The starting design is a nanobody, set against a DUF4402 domain-containing protein from Alphaproteobacteria. All structures and binding outcomes here are computed, not measured.

Target sequence: MNKMFAGAIVLASFAAATSANAQSADAGAGAKIIAPLEISNVTDLYFGTIAPSTSVADNVVVLADGSRKCGPALTCLTADHTAAAFAVTGEADAFYTISLPKEIKIVNENGIEMRVADFNGSKASGQLLSGEDSFTVGGTLDVGVRQEAGKYAGSFTVAVEYQ

Starting nanobody: QVQLQESGGGLVQAGGSLRLSCAASGSISRGNVMGWYRQAPGKEREFVAGILPGGLTLYADSVKGRFTISRDNDTVYLQMNSLKPEDTAVYYCAAAVRLNRYSPEDIAYWGQGTQVTVSS

Structure prediction before any mutation:
Amino acid sequence: MNKMFAGAIVLASFAAATSANAQSADAGAGAKIIAPLEISNVTDLYFGTIAPSTSVADNVVVLADGSRKCGPALTCLTADHTAAAFAVTGEADAFYTISLPKEIKIVNENGIEMRVADFNGSKASGQLLSGEDSFTVGGTLDVGVRQEAGKYAGSFTVAVEYQ
Amino acid sequence: QVQLQESGGGLVQAGGSLRLSCAASGSISRGNVMGWYRQAPGKEREFVAGILPGGLTLYADSVKGRFTISRDNDTVYLQMNSLKPEDTAVYYCAAAVRLNRYSPEDIAYWGQGTQVTVSS
Repeated sequence: MNKMFAGAIVLASFAAATSANAQSADAGAGAKIIAPLEISNVTDLYFGTIAPSTSVADNVVVLADGSRKCGPALTCLTADHTAAAFAVTGEADAFYTISLPKEIKIVNENGIEMRVADFNGSKASGQLLSGEDSFTVGGTLDVGVRQEAGKYAGSFTVAVEYQ
Repeated sequence: QVQLQESGGGLVQAGGSLRLSCAASGSISRGNVMGWYRQAPGKEREFVAGILPGGLTLYADSVKGRFTISRDNDTVYLQMNSLKPEDTAVYYCAAAVRLNRYSPEDIAYWGQGTQVTVSS
């Protein structure tokens, strides 16, 4: 009776077979996306119709509440002045800040300039109640001695940013 | 389809009050300035009041202190108190992105109008 259990075991040490000792772990990943912050201009900053002084420079102030203060040397002829107004949309209940420029220039059809400065907002920051907010911006127009006539126009940038 | 629908116009004696309503679809009202313009016979259509997204209100000088604009969801109201014969006009609900010096040319959507008549 043959009792040979000994087959030659070729122990090819396949180290490649023991290479199945790789280690791994799982990690999570995530993100939160919120509504984009958007701003639109509803009405422009407008100082109205102004007659300059023949001898003294002066200014016109439009406040954020829409009221106008005319320097005593000037004649403000109409009541169609407006503060600028802006609408903001974004993530509900989020807070944001408002950035205003230091100054700009407005220009008539002949390239003559006037300075607009001292921009002031109805608020420096806001909250998007139900994803919406709005604010106003006033400013100061510098009117020179015998300022050249014409329709003056320009633009200013208002920026908003999530807090 | 009617996109803006006014109601609440009528005849009232001087010193009286009316409340106008404007029903809008959410796609028109949301994100827009909503407002009221009026047109008297032989006159150009003029701005009366506006309400911005976020609730800021704007008024023509002729109605300040007498009229109040408000908004509840997609419905805009104009409470008109201390009415004068000079307030007699067709009142139009309006929607726009901008009010460039309140020009009616910037209005994207108009209602059909509601007549307000103030008798002396």

Numbering runs sequentially along each chain, without an antibody scheme. In CDR2, Leu52, Pro53 and Leu56 lie against target strands carrying Val42, Ala87 and Ser134 to Thr136, while Val33 of CDR1 also meets target Val42. In CDR3, Arg98 and Leu99 bond along the target's Asn41 to Asp44, and Arg101 and Tyr102 rest on target Tyr46 and Thr82 respectively. Each mutant changes the parent, the best nanobody so far.

Is isoleucine in place of Pro53 affinity-enhancing, affinity-reducing or neutral?

Prediction: Strongly affinity-reducing. Pro53 rests on target Ala87 and hydrogen-bonds through its backbone to target Ser134, whereas the mutant has no reliable binding pose. Proline restricts the backbone, so this parent may depend on it to shape CDR2.

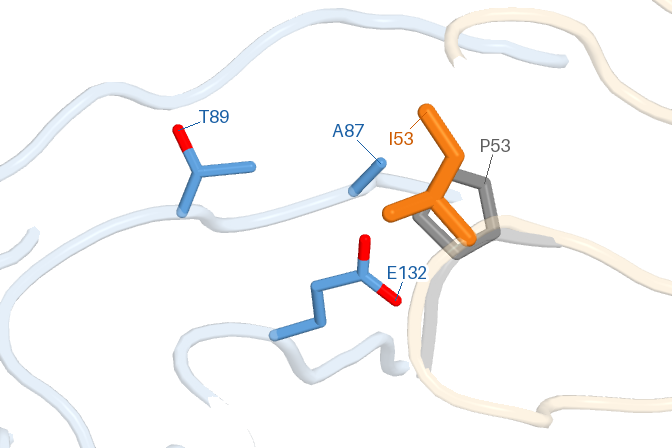
Isoleucine in place of Pro53 near target Ala87, Thr89 and Glu132, with the old side chain gray, the new one orange and target residues blue. In every panel, a dashed line is a polar contact in that particular model; the discussion ignores those that don't recur across predictions.

What is the combined effect on affinity of leucine in place of Asn32, valine in place of Leu56 and proline in place of Arg101?

Prediction: Enhancing, and this mutant becomes the parent. Position 32 still has no lasting contact. Val56 keeps leucine's backbone bond to target Ser134 and its packing from there to Thr136, while Pro101 meets target Thr82 instead of Tyr46. Binder Leu52 gains target Ala85 and Phe86, and Gly54 gains a backbone bond to target Ser134. CDR2 seems better seated, though this mutant cannot tell us which change is responsible.

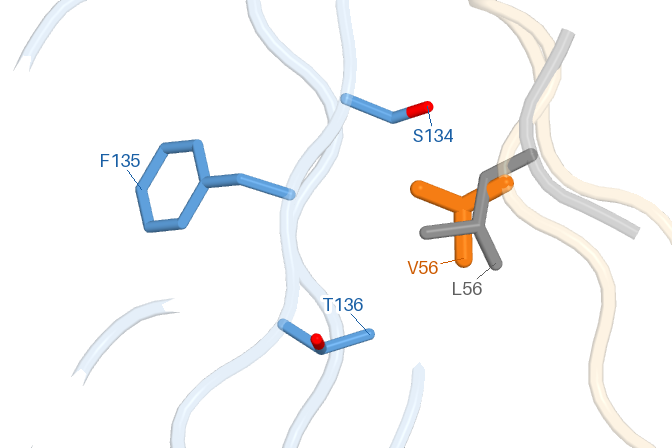
Valine in place of Leu56, beside target Ser134, Phe135 and Thr136.

What is the verdict on histidine in place of Gly54?

Prediction: Very detrimental. Gly54 bonds through its backbone to target Ser134, but with histidine no convincing complex forms. A bulky ring may crowd the strand or disfavor a turn that glycine makes easily.

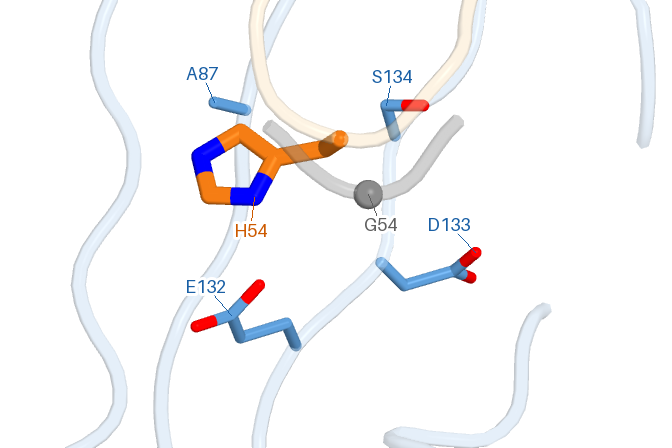
Histidine in place of Gly54, near target Ala87 and Glu132 to Ser134.

For binding, is a mutant with glycine in place of Leu52, leucine in place of Pro53 and serine in place of Gly54 an upgrade or a downgrade?

Prediction: A large downgrade, with no dependable pose. In the parent, Leu52 covers target Val42, Ala85, Phe86 and Ser134, and the other two bond to that serine. Stripping away a hydrophobic side chain while altering the turn probably unseats CDR2, but the effects cannot be separated.

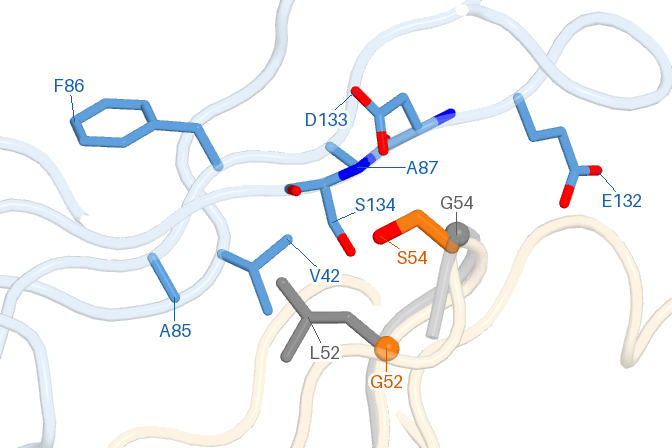
Glycine in place of Leu52 and serine in place of Gly54, laid onto the parent's pose near target Val42, Ala85 to Ala87 and Ser134.

Would threonine in place of Leu99 compromise the hold on the target?

Prediction: Yes, likely severely. Leu99 pairs backbone to backbone with target Val42 and also bonds to target Thr43, while the mutant's placement is uncertain. Threonine has the same backbone groups, so these contacts do not explain the loss.

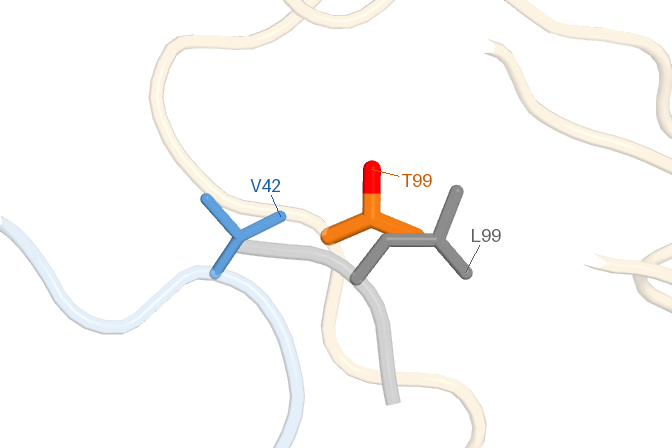
Threonine in place of Leu99, beside target Val42.

Is leucine in place of Val56 affinity-enhancing, affinity-reducing or neutral?

Prediction: Sharply affinity-reducing. Val56 sits along target Ser134 to Thr136, and restoring leucine leaves no credible pose. Compact, strand-favoring valine apparently matters in this parent, even though leucine made the same contacts in the starting design.

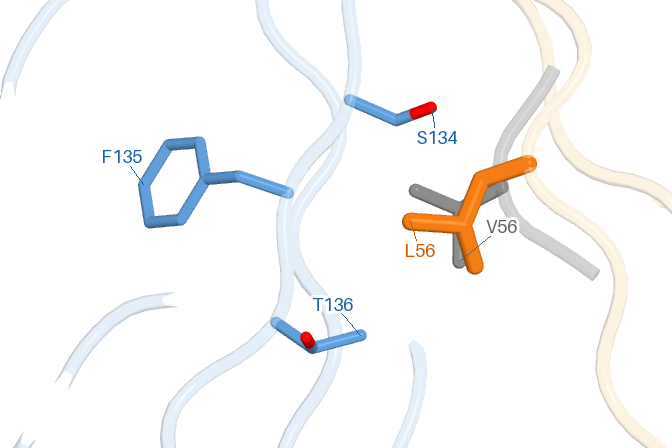
Leucine in place of Val56, beside target Ser134, Phe135 and Thr136.

How does alanine in place of Pro53 affect interface affinity?

Prediction: The effect is highly detrimental. Ala53 only grazes target Glu132 and lacks proline's backbone bond to target Ser134. Binder Leu52 loses target Phe86, although Tyr102 gains a hydrogen bond to target Asp44. Alanine may offer too little rigidity or bulk to steady the loop.

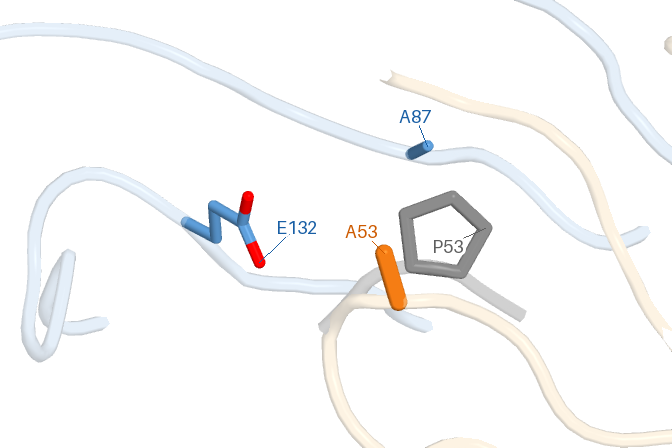
Alanine in place of Pro53, near target Ala87 and Glu132.

What is the verdict on isoleucine in place of Pro53 in the current parent?

Prediction: Beneficial, and the change is carried forward. Ile53 keeps the backbone bond to target Ser134 and adds packing on target Ala87 and Glu132. Binder Leu32 now reaches target Val42, while Leu52 loses target Phe86 and Leu58 loses target Thr43. The same change fares badly in the starting design, so its value seems to depend on the earlier changes at binder positions 32, 56 and 101.

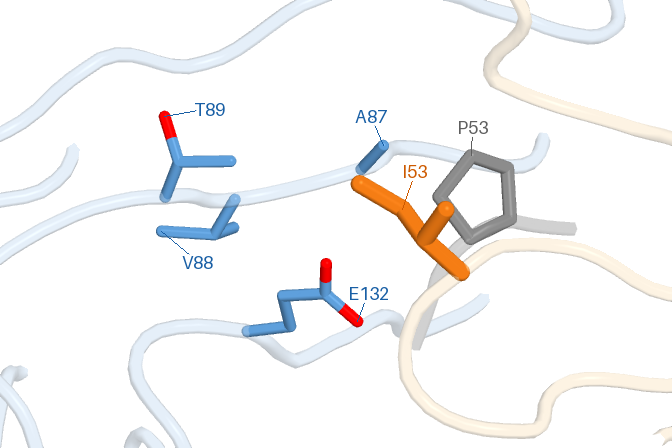
Isoleucine in place of Pro53, near target Ala87 to Thr89 and Glu132.

Is a mutant with asparagine in place of Leu32, valine in place of Ile53 and arginine in place of Gly54 an upgrade or a downgrade?

Prediction: A major downgrade, with no trustworthy pose. The parent's residues here pack on target Val42, Ala87 and Glu132 and bond to target Ser134. Reduced hydrophobic cover or a crowded turn could each be to blame.

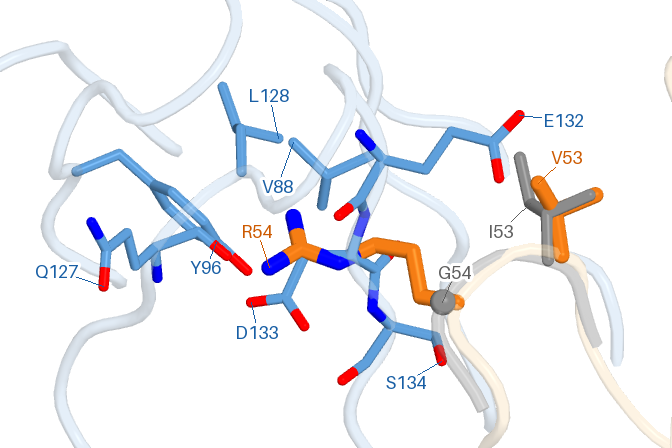
Valine in place of Ile53 and arginine in place of Gly54, laid onto the parent's pose near target Val88, Tyr96 and Glu132 to Ser134.

Would arginine in place of Met34, leucine in place of Ile53 and glycine in place of Asn100 compromise the hold?

Prediction: Yes, probably badly, as the complex is no longer well defined. Glycine removes the amide of Asn100, which packs against and hydrogen-bonds to target Asp44, and leucine reshapes the side chain facing target Ala87. Met34 has no regular target contact, but this position usually points into the nanobody's core, where a charge could be disruptive. Any of these might contribute.

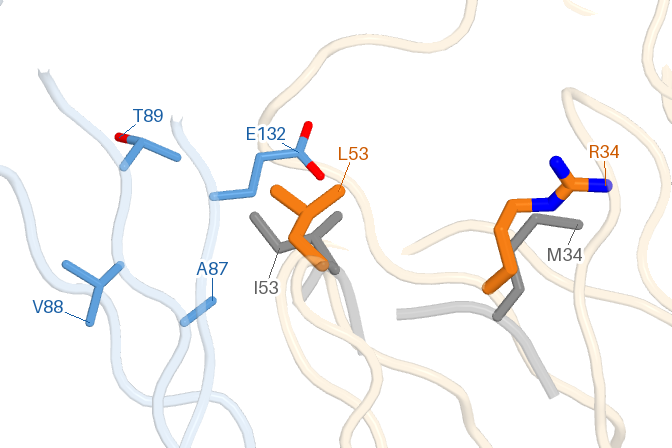
Leucine in place of Ile53 and arginine in place of Met34, with target Ala87 to Thr89 and Glu132.

Together, are histidine in place of Val56, leucine in place of Val97 and arginine in place of Tyr102 affinity-enhancing, affinity-reducing or neutral?

Prediction: Greatly affinity-reducing, leaving no clear pose. In the parent, Val56 lines target Ser134 to Thr136, Val97 brushes target Asn41 and Val42, and Tyr102 rests on target Asp80. Crowding at binder position 56 would fit the leucine result, but it is not isolated here.

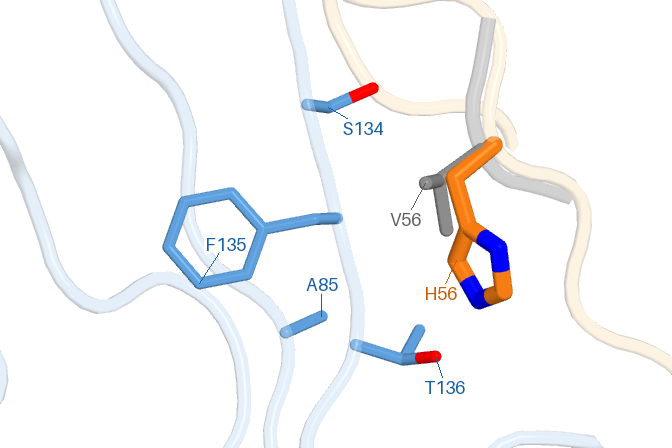
Histidine in place of Val56, laid onto the parent's pose near target Ala85 and Ser134 to Thr136.

What effect does valine in place of Ile107 have on affinity?

Prediction: About neutral, and the parent stays. Neither residue makes lasting target contact at this CDR3 position, which fits the small effect.

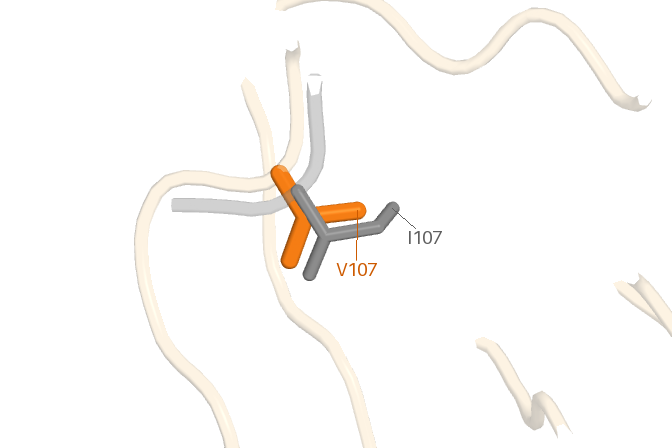
Valine in place of Ile107, with no target residue close enough to draw.

What is the verdict on glycine in place of Tyr102?

Prediction: Beneficial, making this the new parent. Tyrosine lies against target Asp80, whereas glycine has no consistent contact. The contacts do not explain the gain, though CDR3 may settle more easily without the ring.

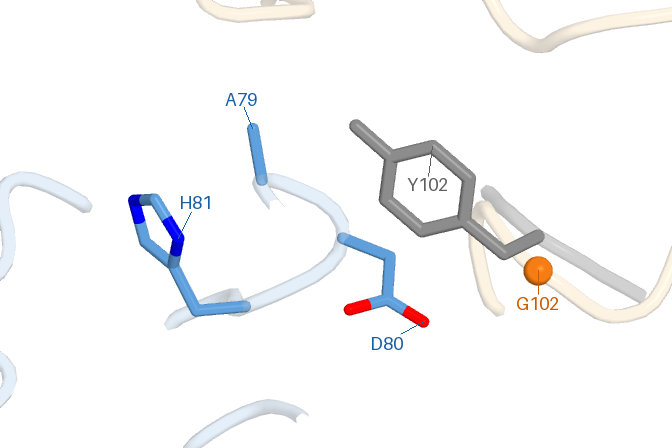
Glycine in place of Tyr102, near target Ala79, Asp80 and His81.

Is a mutant with isoleucine in place of Leu52, lysine in place of Arg98 and alanine in place of Leu99 an upgrade or a downgrade?

Prediction: A downgrade. Ile52 keeps target Val42 and Ser134 but trades Ala85 and Phe86 for Ala87. Lys98 retains the salt bridge to target Asp44 and a hydrogen bond to target Asn41, and adds packing on target Val42, but loses arginine's bond to the Asn41 backbone. Ala99 preserves both backbone bonds, and binder Leu58 regains target Thr43. The altered fit at 52 and the missing bond at 98 are both plausible costs.

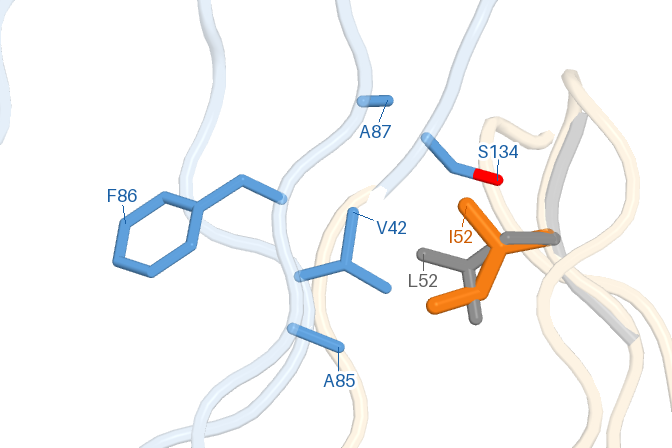
Isoleucine in place of Leu52, near target Val42, Ala85 to Ala87 and Ser134.

In the current parent, would valine in place of Ile107 compromise the hold?

Prediction: Yes, likely weakening it. Position 107 still has no regular target contact, but binder Leu32 loses target Val42 and Ala87, and framework Asp61 loses target Ala79. Binder Lys64 gains a bond to the backbone of target Asp65, and Arg98 gains packing on target Val42. The effect appears indirect and, given the earlier neutral result, dependent on the parent.

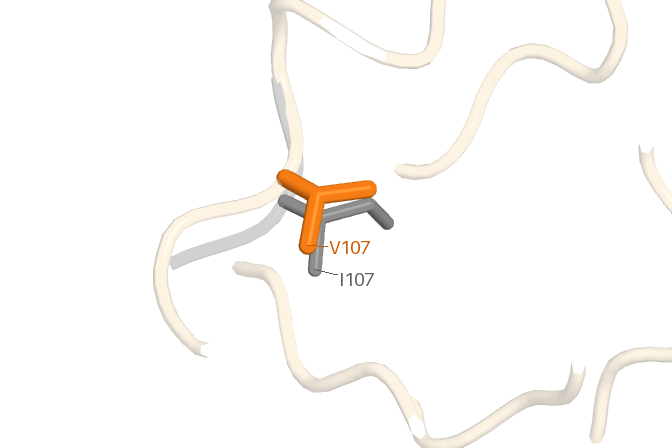
Valine in place of Ile107, with no target residue near enough to show.

The best design overall carries Leu32, Ile53, Val56, Pro101 and Gly102. It is predicted to bind far better than the starting nanobody, with a confidently modelled interface.

Final nanobody: QVQLQESGGGLVQAGGSLRLSCAASGSISRGLVMGWYRQAPGKEREFVAGILIGGVTLYADSVKGRFTISRDNDTVYLQMNSLKPEDTAVYYCAAAVRLNPGSPEDIAYWGQGTQVTVSS

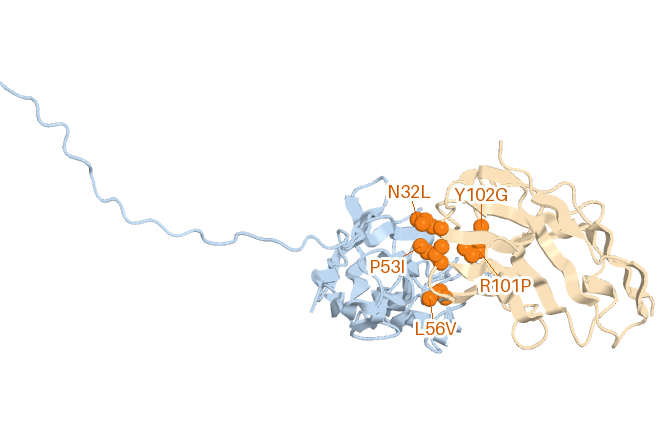
The final complex, with the target pale blue, the binder pale orange and side chains that differ from the start as orange spheres.

The predictions favor hydrophobic cover over the target's strands: binder Leu32 and Val33 on target Val42, binder Leu52 across target Val42, Ala85 and Phe86, and compact Val56 along target Ser134 to Thr136. Binder Ile53 suits target Ala87 and Glu132, though only once the earlier changes are present. The backbone of binder residues 53 to 56 bonds to target Ser134, with glycine preferred at 54. Along target Asn41 to Asp44, the favored CDR3 offers Arg98 for hydrogen bonds and a salt bridge, Leu99 for backbone pairing and the polar amide of Asn100. Pro101 then rests on target Thr82, and glycine outperforms tyrosine at 102.

The predictions argue against alanine at binder position 53, bulk at 54 or 56, threonine at 99 and, in the final design, valine at 107. They also caution against assuming that a change will behave the same way in a different parent.